The binder covered a surface of 50S ribosomal protein L15, from an uncultured bacterium, that ran from a phenylalanine-bearing helix near the N terminus across exposed strand residues to a helix near the C terminus. All structures and effects described here came from computation, not from experiment.

Target sequence: MRSPKRGFTNIFKKQYDIVNLKDLERFADAESVTIQTLAEAGIVSGKKPVKLLANGEIASALSITVNACSEAAARKINDAGGKVEIV

Starting design, a 75-residue minibinder: HYSYYSDDMMDAIEFFEPGFIAYDMAERGELSEEEKEQVKRGFRERFDDNAYYFSEEARAFLKGFYRELLAVLNS

A model of the two together, with the target as the first chain:
């Protein structure tokens, strides 16, 4: 049955803690950034999956570990010589 | 071409894709009244919860889209 099996509530239910590239500016000197690093800095709650988005710029080669990443954010990280790992 | 686009706008389109899918379905008469209400509420809640993470440009675009979405759902 279409309505009980799924609905737009389920489609919209996926929730993320969002991190933008501009939020990573403070980590410019770090070798790597993890979800734990972000949670300890108070940028994410630590209770929801983390998605990286592309708002802002990245100036350094940074390795970052997140649960999801937009295409634009991944490109910007890679162009600066860094990498994105998805866990 | 990504060198001229707001990357934030591209992110917004990706993040809110279910709303654009719902718009197309509404135009084809494929949504029940219950589904229309779910879309109205779901899109609004996702926007309210996440608008801060997007640029002014992306927020303005999404607000404009929501007006069009409501128009097709209420028609």
């Amino acid at each position: 049955m279409r309505s009980p099996k799924r609905g737009f509530t389920n489609i919209f239910k996926k929730q993320y803690d969002i991190v933008n590239l501009k939020d990573l500016e403070r980590f410019a000197d770090a070798e790597s950034v993890t979800i734990q690093t972000l949670a300890e800095a108070g940028i994410v709650s630590g209770k929801k999956p983390v998605k990286l988005l592309a708002n802002g710029e990245i100036a350094s080669a940074l390795s970052i570990t997140v649960n999801a990443c937009s295409e634009a954010a991944a490109r910007k990280i890679n162009d600066a010589g860094g990498k994105v790992e998805i866990v | 071409h990504y060198s001229y686009y707001s990357d934030d706008m591209m992110d917004a389109i990706e993040f809110f894709e279910p709303g654009f899918i719902a718009y197309d379905m509404a135009e084809r008469g494929e949504l029940s009244e219950e589904e229309k209400e779910q879309v109205k509420r779901g899109f609004r809640e996702r926007f309210d919860d996440n608008a801060y993470y997007f640029s002014e440009e992306a927020r303005a675009f999404l607000k404009g889209f929501y007006r069009e979405l409501l128009a097709v759902l209420n028609s």

Each candidate was compared with its parent, the best design up to that point. All mutations were in the binder.

## Candidate 1

M to Y at position 25 with R to T at position 46 was predicted to make the binder less potent than the parent. In the first helix, Y25 left target F8 for K5 and the backbone of S3. In the second, T46 still touched target F12 but lacked the arginine's hydrogen bond to the K14 backbone. The new contacts apparently did not repay these losses, and the parent was kept.

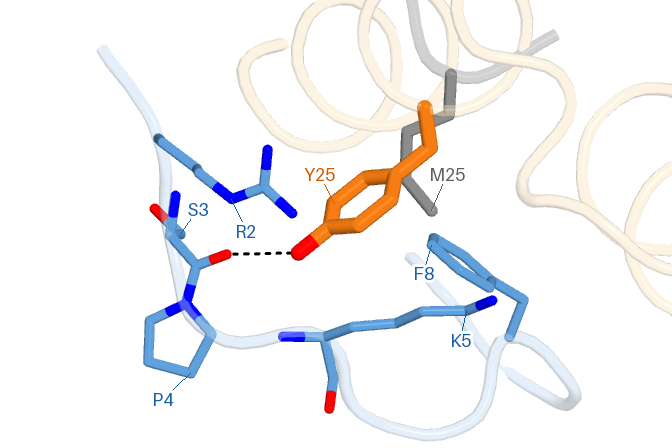
M to Y at position 25 near target S3, K5 and F8, with the old side chain gray, the new one orange and target residues blue. Each close-up shows one of several predicted models, with close polar atoms joined by dashes; the discussion ignores those that don't recur across predictions.

## Candidate 2

With F to N at position 15, Q to H at position 38 and F to D at position 43, predicted affinity was severely compromised. No reliable complex emerged. F15 had rested against target Y16, I18 and K51, and F43 against F12, whereas Q38 only grazed F8 and T9. Putting small polar groups against these nonpolar surfaces was the likely cost.

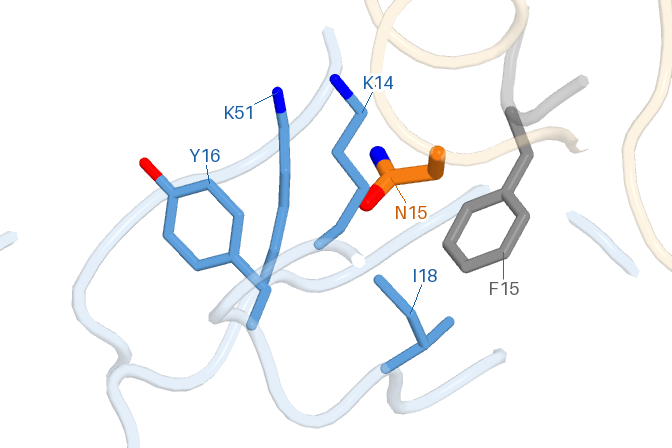
F to N at position 15, with target Y16, I18 and K51.

## Candidate 3

Following F to I at position 43 and Y to V at position 53, the target was expected to be bound far worse, and the binder could not be placed with confidence. These second-helix rings had covered target F12 and I18, respectively. Both replacements were hydrophobic, suggesting that reach or shape also mattered.

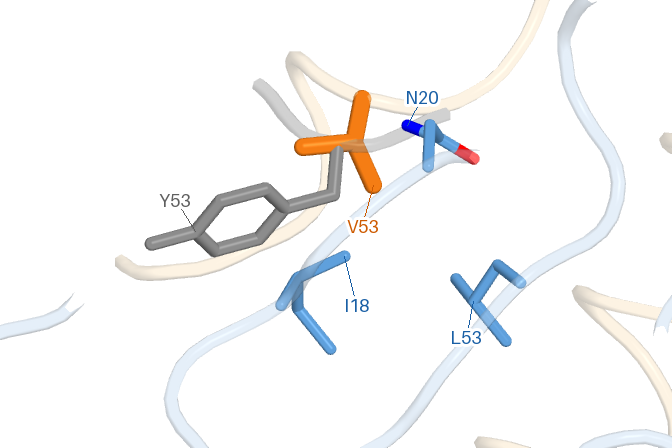
Y to V at position 53, with target I18, N20 and L53.

## Candidate 4

The variant with D to A at position 7 and R to Y at position 46 gained predicted strength over the parent. A7 gave up first-helix salt bridges to target R75 and K76 and only brushed the surface. Y46 lost the hydrogen bond to target K14 but kept contact with F12, a plausible aromatic pairing. Binder Y53 also gained a backbone hydrogen bond to target N55. Neither mutation could be credited alone, and both were carried forward.

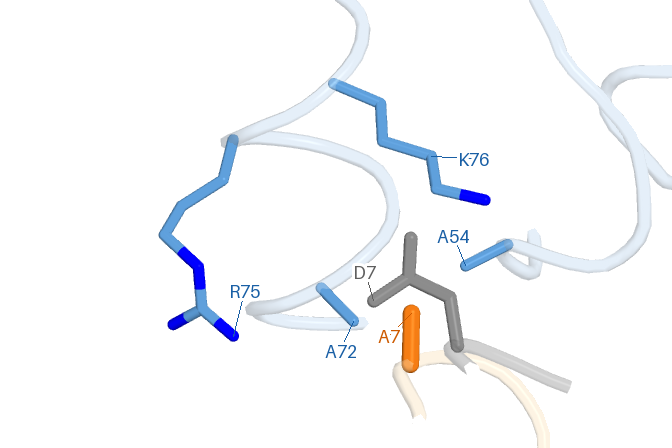
D to A at position 7, with target A72, R75 and K76.

## Candidate 5

E to D at position 35 with F to M at position 43 gave a binder predicted to be on par with the parent. The shorter D35, in the second helix, traded a salt bridge to target R2 and hydrogen bonds to S3 for contact with F8. M43 still lay against target F12, joined by binder V39, so a flexible nonpolar chain seemed able to stand in for the ring. The parent was retained.

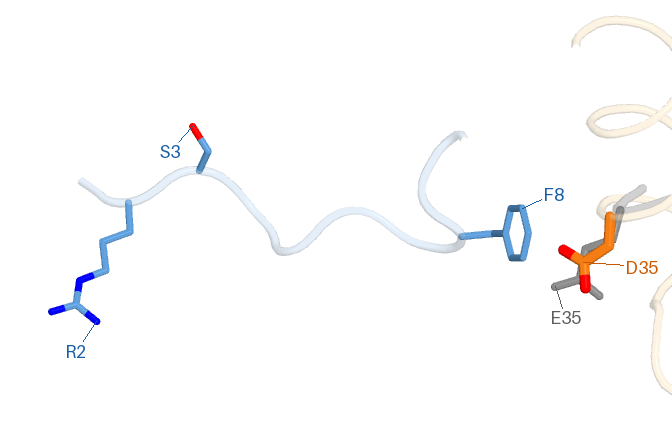
E to D at position 35, with target R2, S3 and F8.

## Candidate 6

The mutations were Y to L at position 46 and Y to H at position 53, and the modelled hold on the target became much looser. L46 still met target F12. H53 kept the contact with target I18 and the backbone hydrogen bonds to N20 and N55, but lost the tyrosine's bond to K14. So modest a change in contacts did not fully explain the drop.

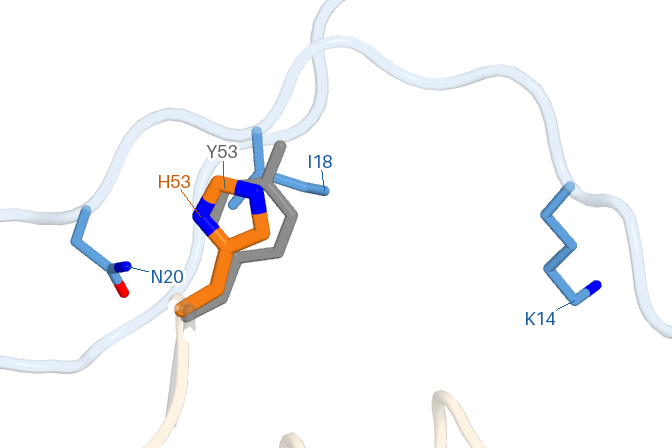
Y to H at position 53, with target K14, I18 and N20.

## Candidate 7

E to N at position 30 with F to L at position 54 was predicted to render the binder far less potent, leaving no dependable binding arrangement. Both residues lay in loops. E30 had bonded to target R2 through its backbone, which asparagine could also offer, so the smaller side chain facing target L53 at position 54 was the likelier cause.

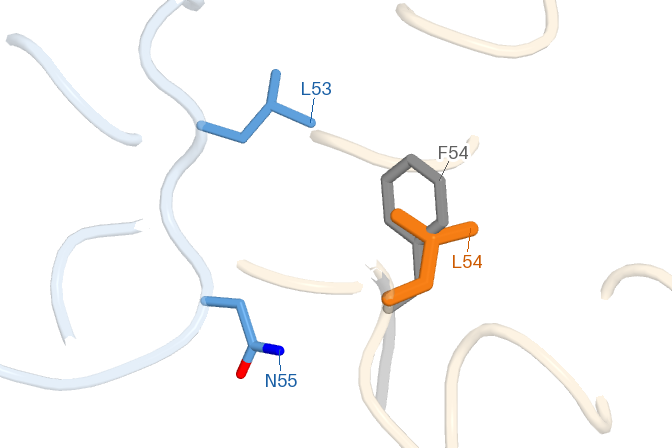
F to L at position 54, with target L53 and N55.

## Candidate 8

With E to D at position 35, D to R at position 49 and Y to R at position 52, predicted affinity improved. D35 again exchanged target R2 and S3 for F8. Whereas D49 had made no lasting contact, R49 reached from the second helix to target Q15 and hydrogen-bonded to the backbone of F12 and K14. R52, like the tyrosine, stayed clear of the target. A long donor suits exposed backbone carbonyls, making R49 a plausible but unproven source of the gain. This candidate became the parent.

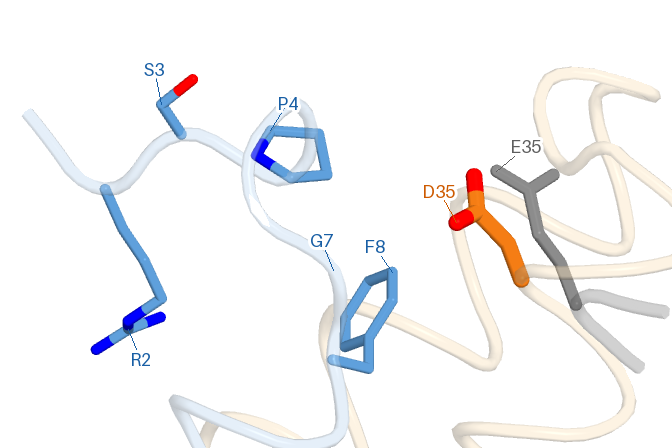
E to D at position 35, with target R2, S3 and F8.

## Candidate 9

After Y to M at position 46 and F to V at position 54, the target was predicted to be bound far more weakly, and no trustworthy complex formed. The rings removed had contacted target F12 and L53, respectively. As in candidate 7, a large decline accompanied shrinking F54, although the second mutation again clouded the attribution.

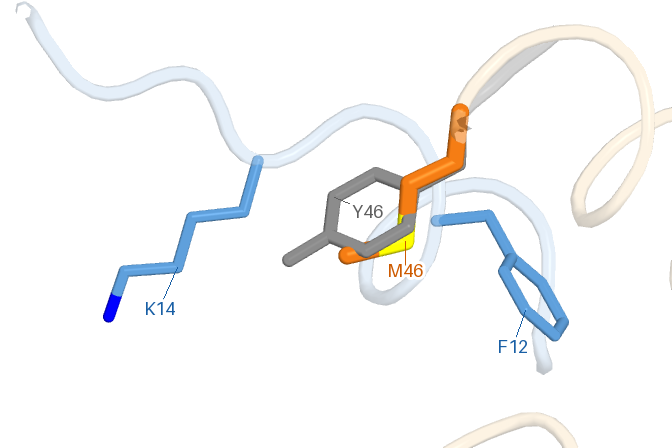
Y to M at position 46, with target F12 and K14.

## Candidate 10

The variant with A to V at position 22, L to I at position 31 and Y to R at position 46 lost much of its predicted strength and had no well-defined placement. A22 in the first helix and L31 in the following loop both bordered target F8, and Y46 bordered F12. Since arginine had been accommodated at position 46 in the starting design, branched side chains may have crowded F8.

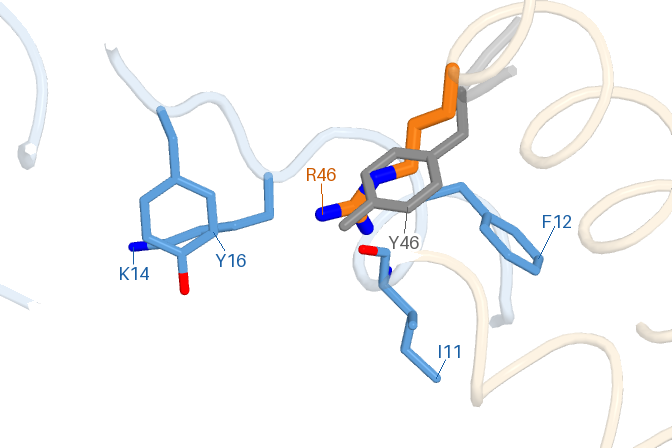
Y to R at position 46, laid onto the parent's pose, with target F12 and K14.

## Candidate 11

M to Q at position 10 with Y to M at position 46 yielded a binder predicted to be tighter than the parent. Q10, in the first helix, just grazed target A72, where the methionine had made no lasting contact. M46 remained against target F12. Binder M25 and V39 gained contacts with target F8 and F12, respectively, while R49 lost its bond to K14. Closer packing around the phenylalanines may have helped. Both mutations were adopted, and the tolerance of M46 pointed to V54 as the liability in candidate 9.

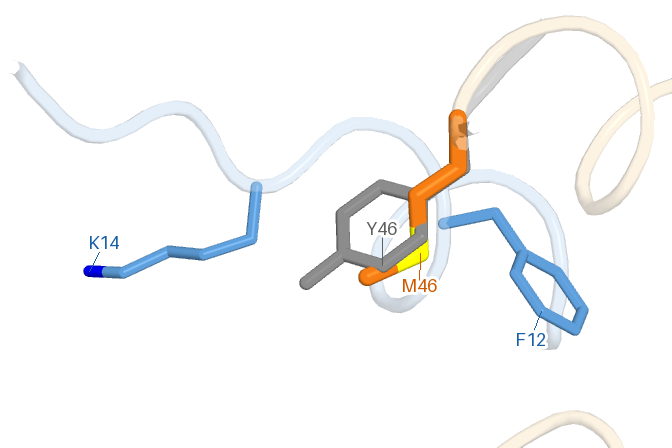
Y to M at position 46, with target F12 and K14.

## Candidate 12

The mutations were D to W at position 11 and Y to M at position 53, and the computed hold loosened greatly, with no credible docking. D11, in the first helix, had fitted against target L53 and A54 and hydrogen-bonded to S70 and the A54 backbone. Tryptophan was probably too bulky to do the same, while M53 removed the ring from target I18.

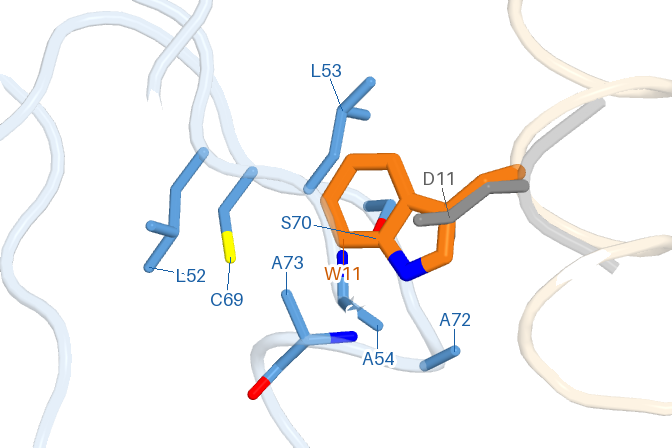
D to W at position 11, laid onto the parent's pose, with target L53, A54 and S70.

## Candidate 13

A to I at position 7 with D to K at position 11 was expected to leave the binder far less potent. Its position on the target was unresolved. Isoleucine added bulk where A7 had skimmed target A54, A72 and K76. Lysine replaced a compact hydrogen-bond acceptor with a long, positive donor, probably a poor match for the site beside target A54 and S70.

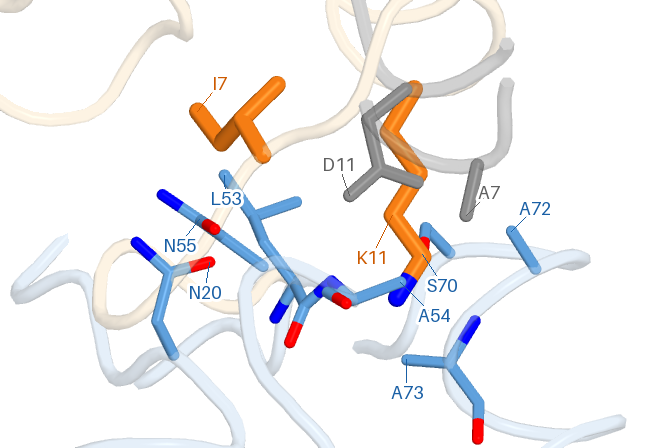
D to K at position 11 and A to I at position 7, laid onto the parent's pose, with target A54, S70 and A72.

## Candidate 14

With A to V at position 7, E to Y at position 14 and F to A at position 15, predicted affinity fell sharply, and no convincing complex remained. Besides enlarging position 7, these first-helix mutations removed a glutamate that bonded to the backbone of target E71, despite their like charges, and stripped the ring from target Y16, I18 and K51. The loss of F15 echoed candidate 2.

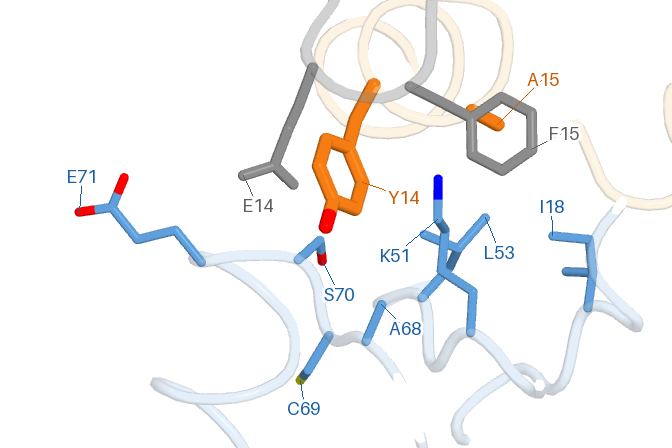
E to Y at position 14 and F to A at position 15, with target I18, K51, S70 and E71.

## Candidate 15

Following D to T at position 11 and F to W at position 43, the target was expected to be bound much worse, and the pose was uncertain. Threonine, though small and polar, lacked the carboxylate that had engaged target A54 and S70. Tryptophan may have overfilled the space beside target F12 that phenylalanine and methionine had fitted.

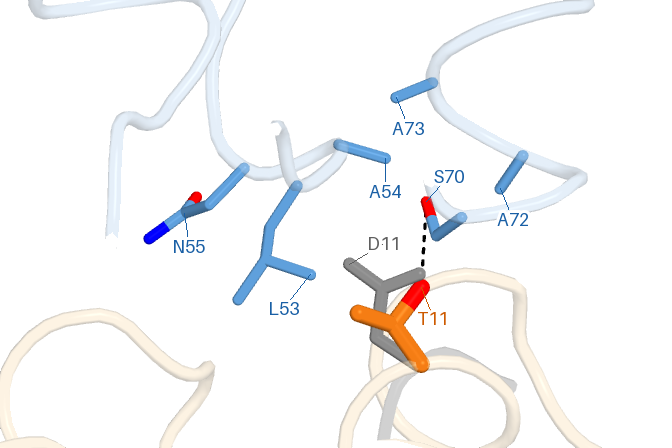
D to T at position 11, with target L53, A54 and S70.

## Candidate 16

The variant with F to N at position 15 and R to F at position 49 lost considerable predicted strength and could not be reliably positioned. N15 again withdrew nonpolar cover from target Y16, I18 and K51, and the F49 side chain could not donate the arginine's hydrogen bond to the target F12 backbone.

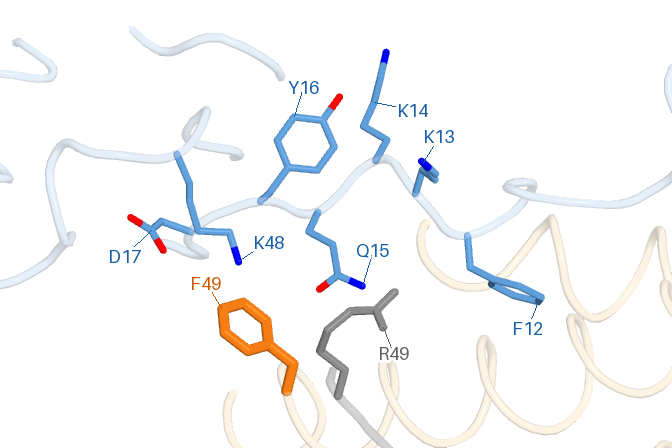
R to F at position 49, with target F12, K14 and Q15.

## Candidate 17

E to D at position 30, G to M at position 42 and R to A at position 49 gave a binder predicted to be far looser than the parent. D30 lost a marginal contact with target R2, and A49 no longer reached F12 or Q15. M42 added packing from the second helix against target T9 and F12, but binder Q38 lost its bond to the F8 backbone and F15 left target Y16. The added bulk may have displaced the helices, compounding the loss of R49.

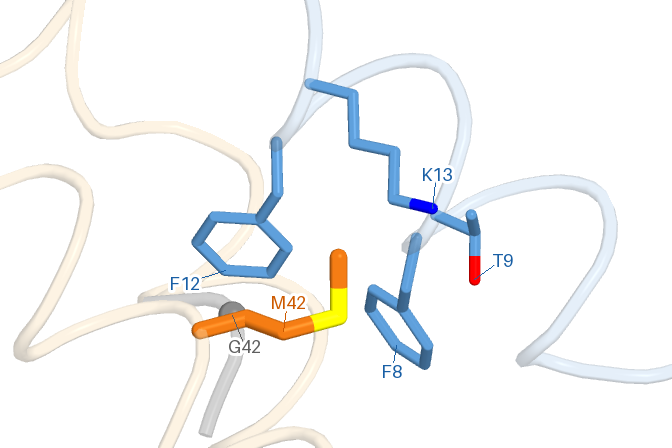
G to M at position 42, with target T9 and F12.

## Design preferences of the target

Candidate 11 was the best design overall and was predicted to bind far better than the start. It carried A7, Q10, D35, M46, R49 and R52.

Final sequence: HYSYYSADMQDAIEFFEPGFIAYDMAERGELSEEDKEQVKRGFREMFDRNARYFSEEARAFLKGFYRELLAVLNS

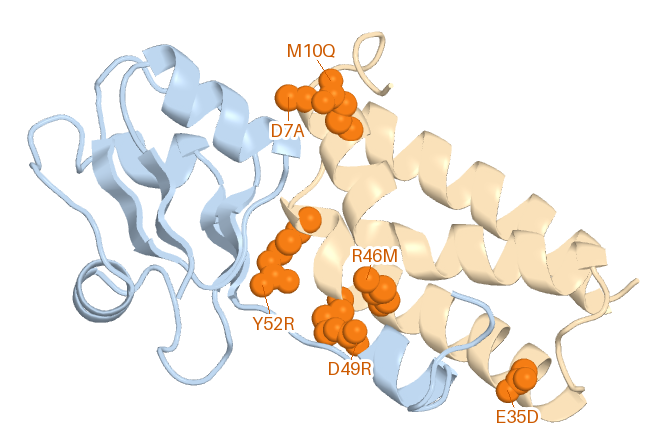
The final complex, with the target pale blue, the binder pale orange and side chains that differ from the start as orange spheres.

The predictions favored a close, largely nonpolar fit around target F8, I11 and F12, supplied by binder P18, A22, M25, L31, V39, F43 and M46, with methionine also tolerated at position 43. They favored aromatic rings at binder positions 15, 53 and 54, covering target Y16, I18, K51 and L53. The preferred polar anchors were a compact aspartate at position 11, for target A54 and S70, and a long arginine at position 49, for the F12 backbone. Salt bridges from positions 7 and 35 appeared dispensable.

Because mutations were always combined, these assignments remained inferences. The predictions argued against replacing D11 or R49, exchanging the rings at 15, 53 and 54 for smaller or non-aromatic groups, putting charged, branched or oversized residues at 43, and adding bulk at 7, 22 or 42.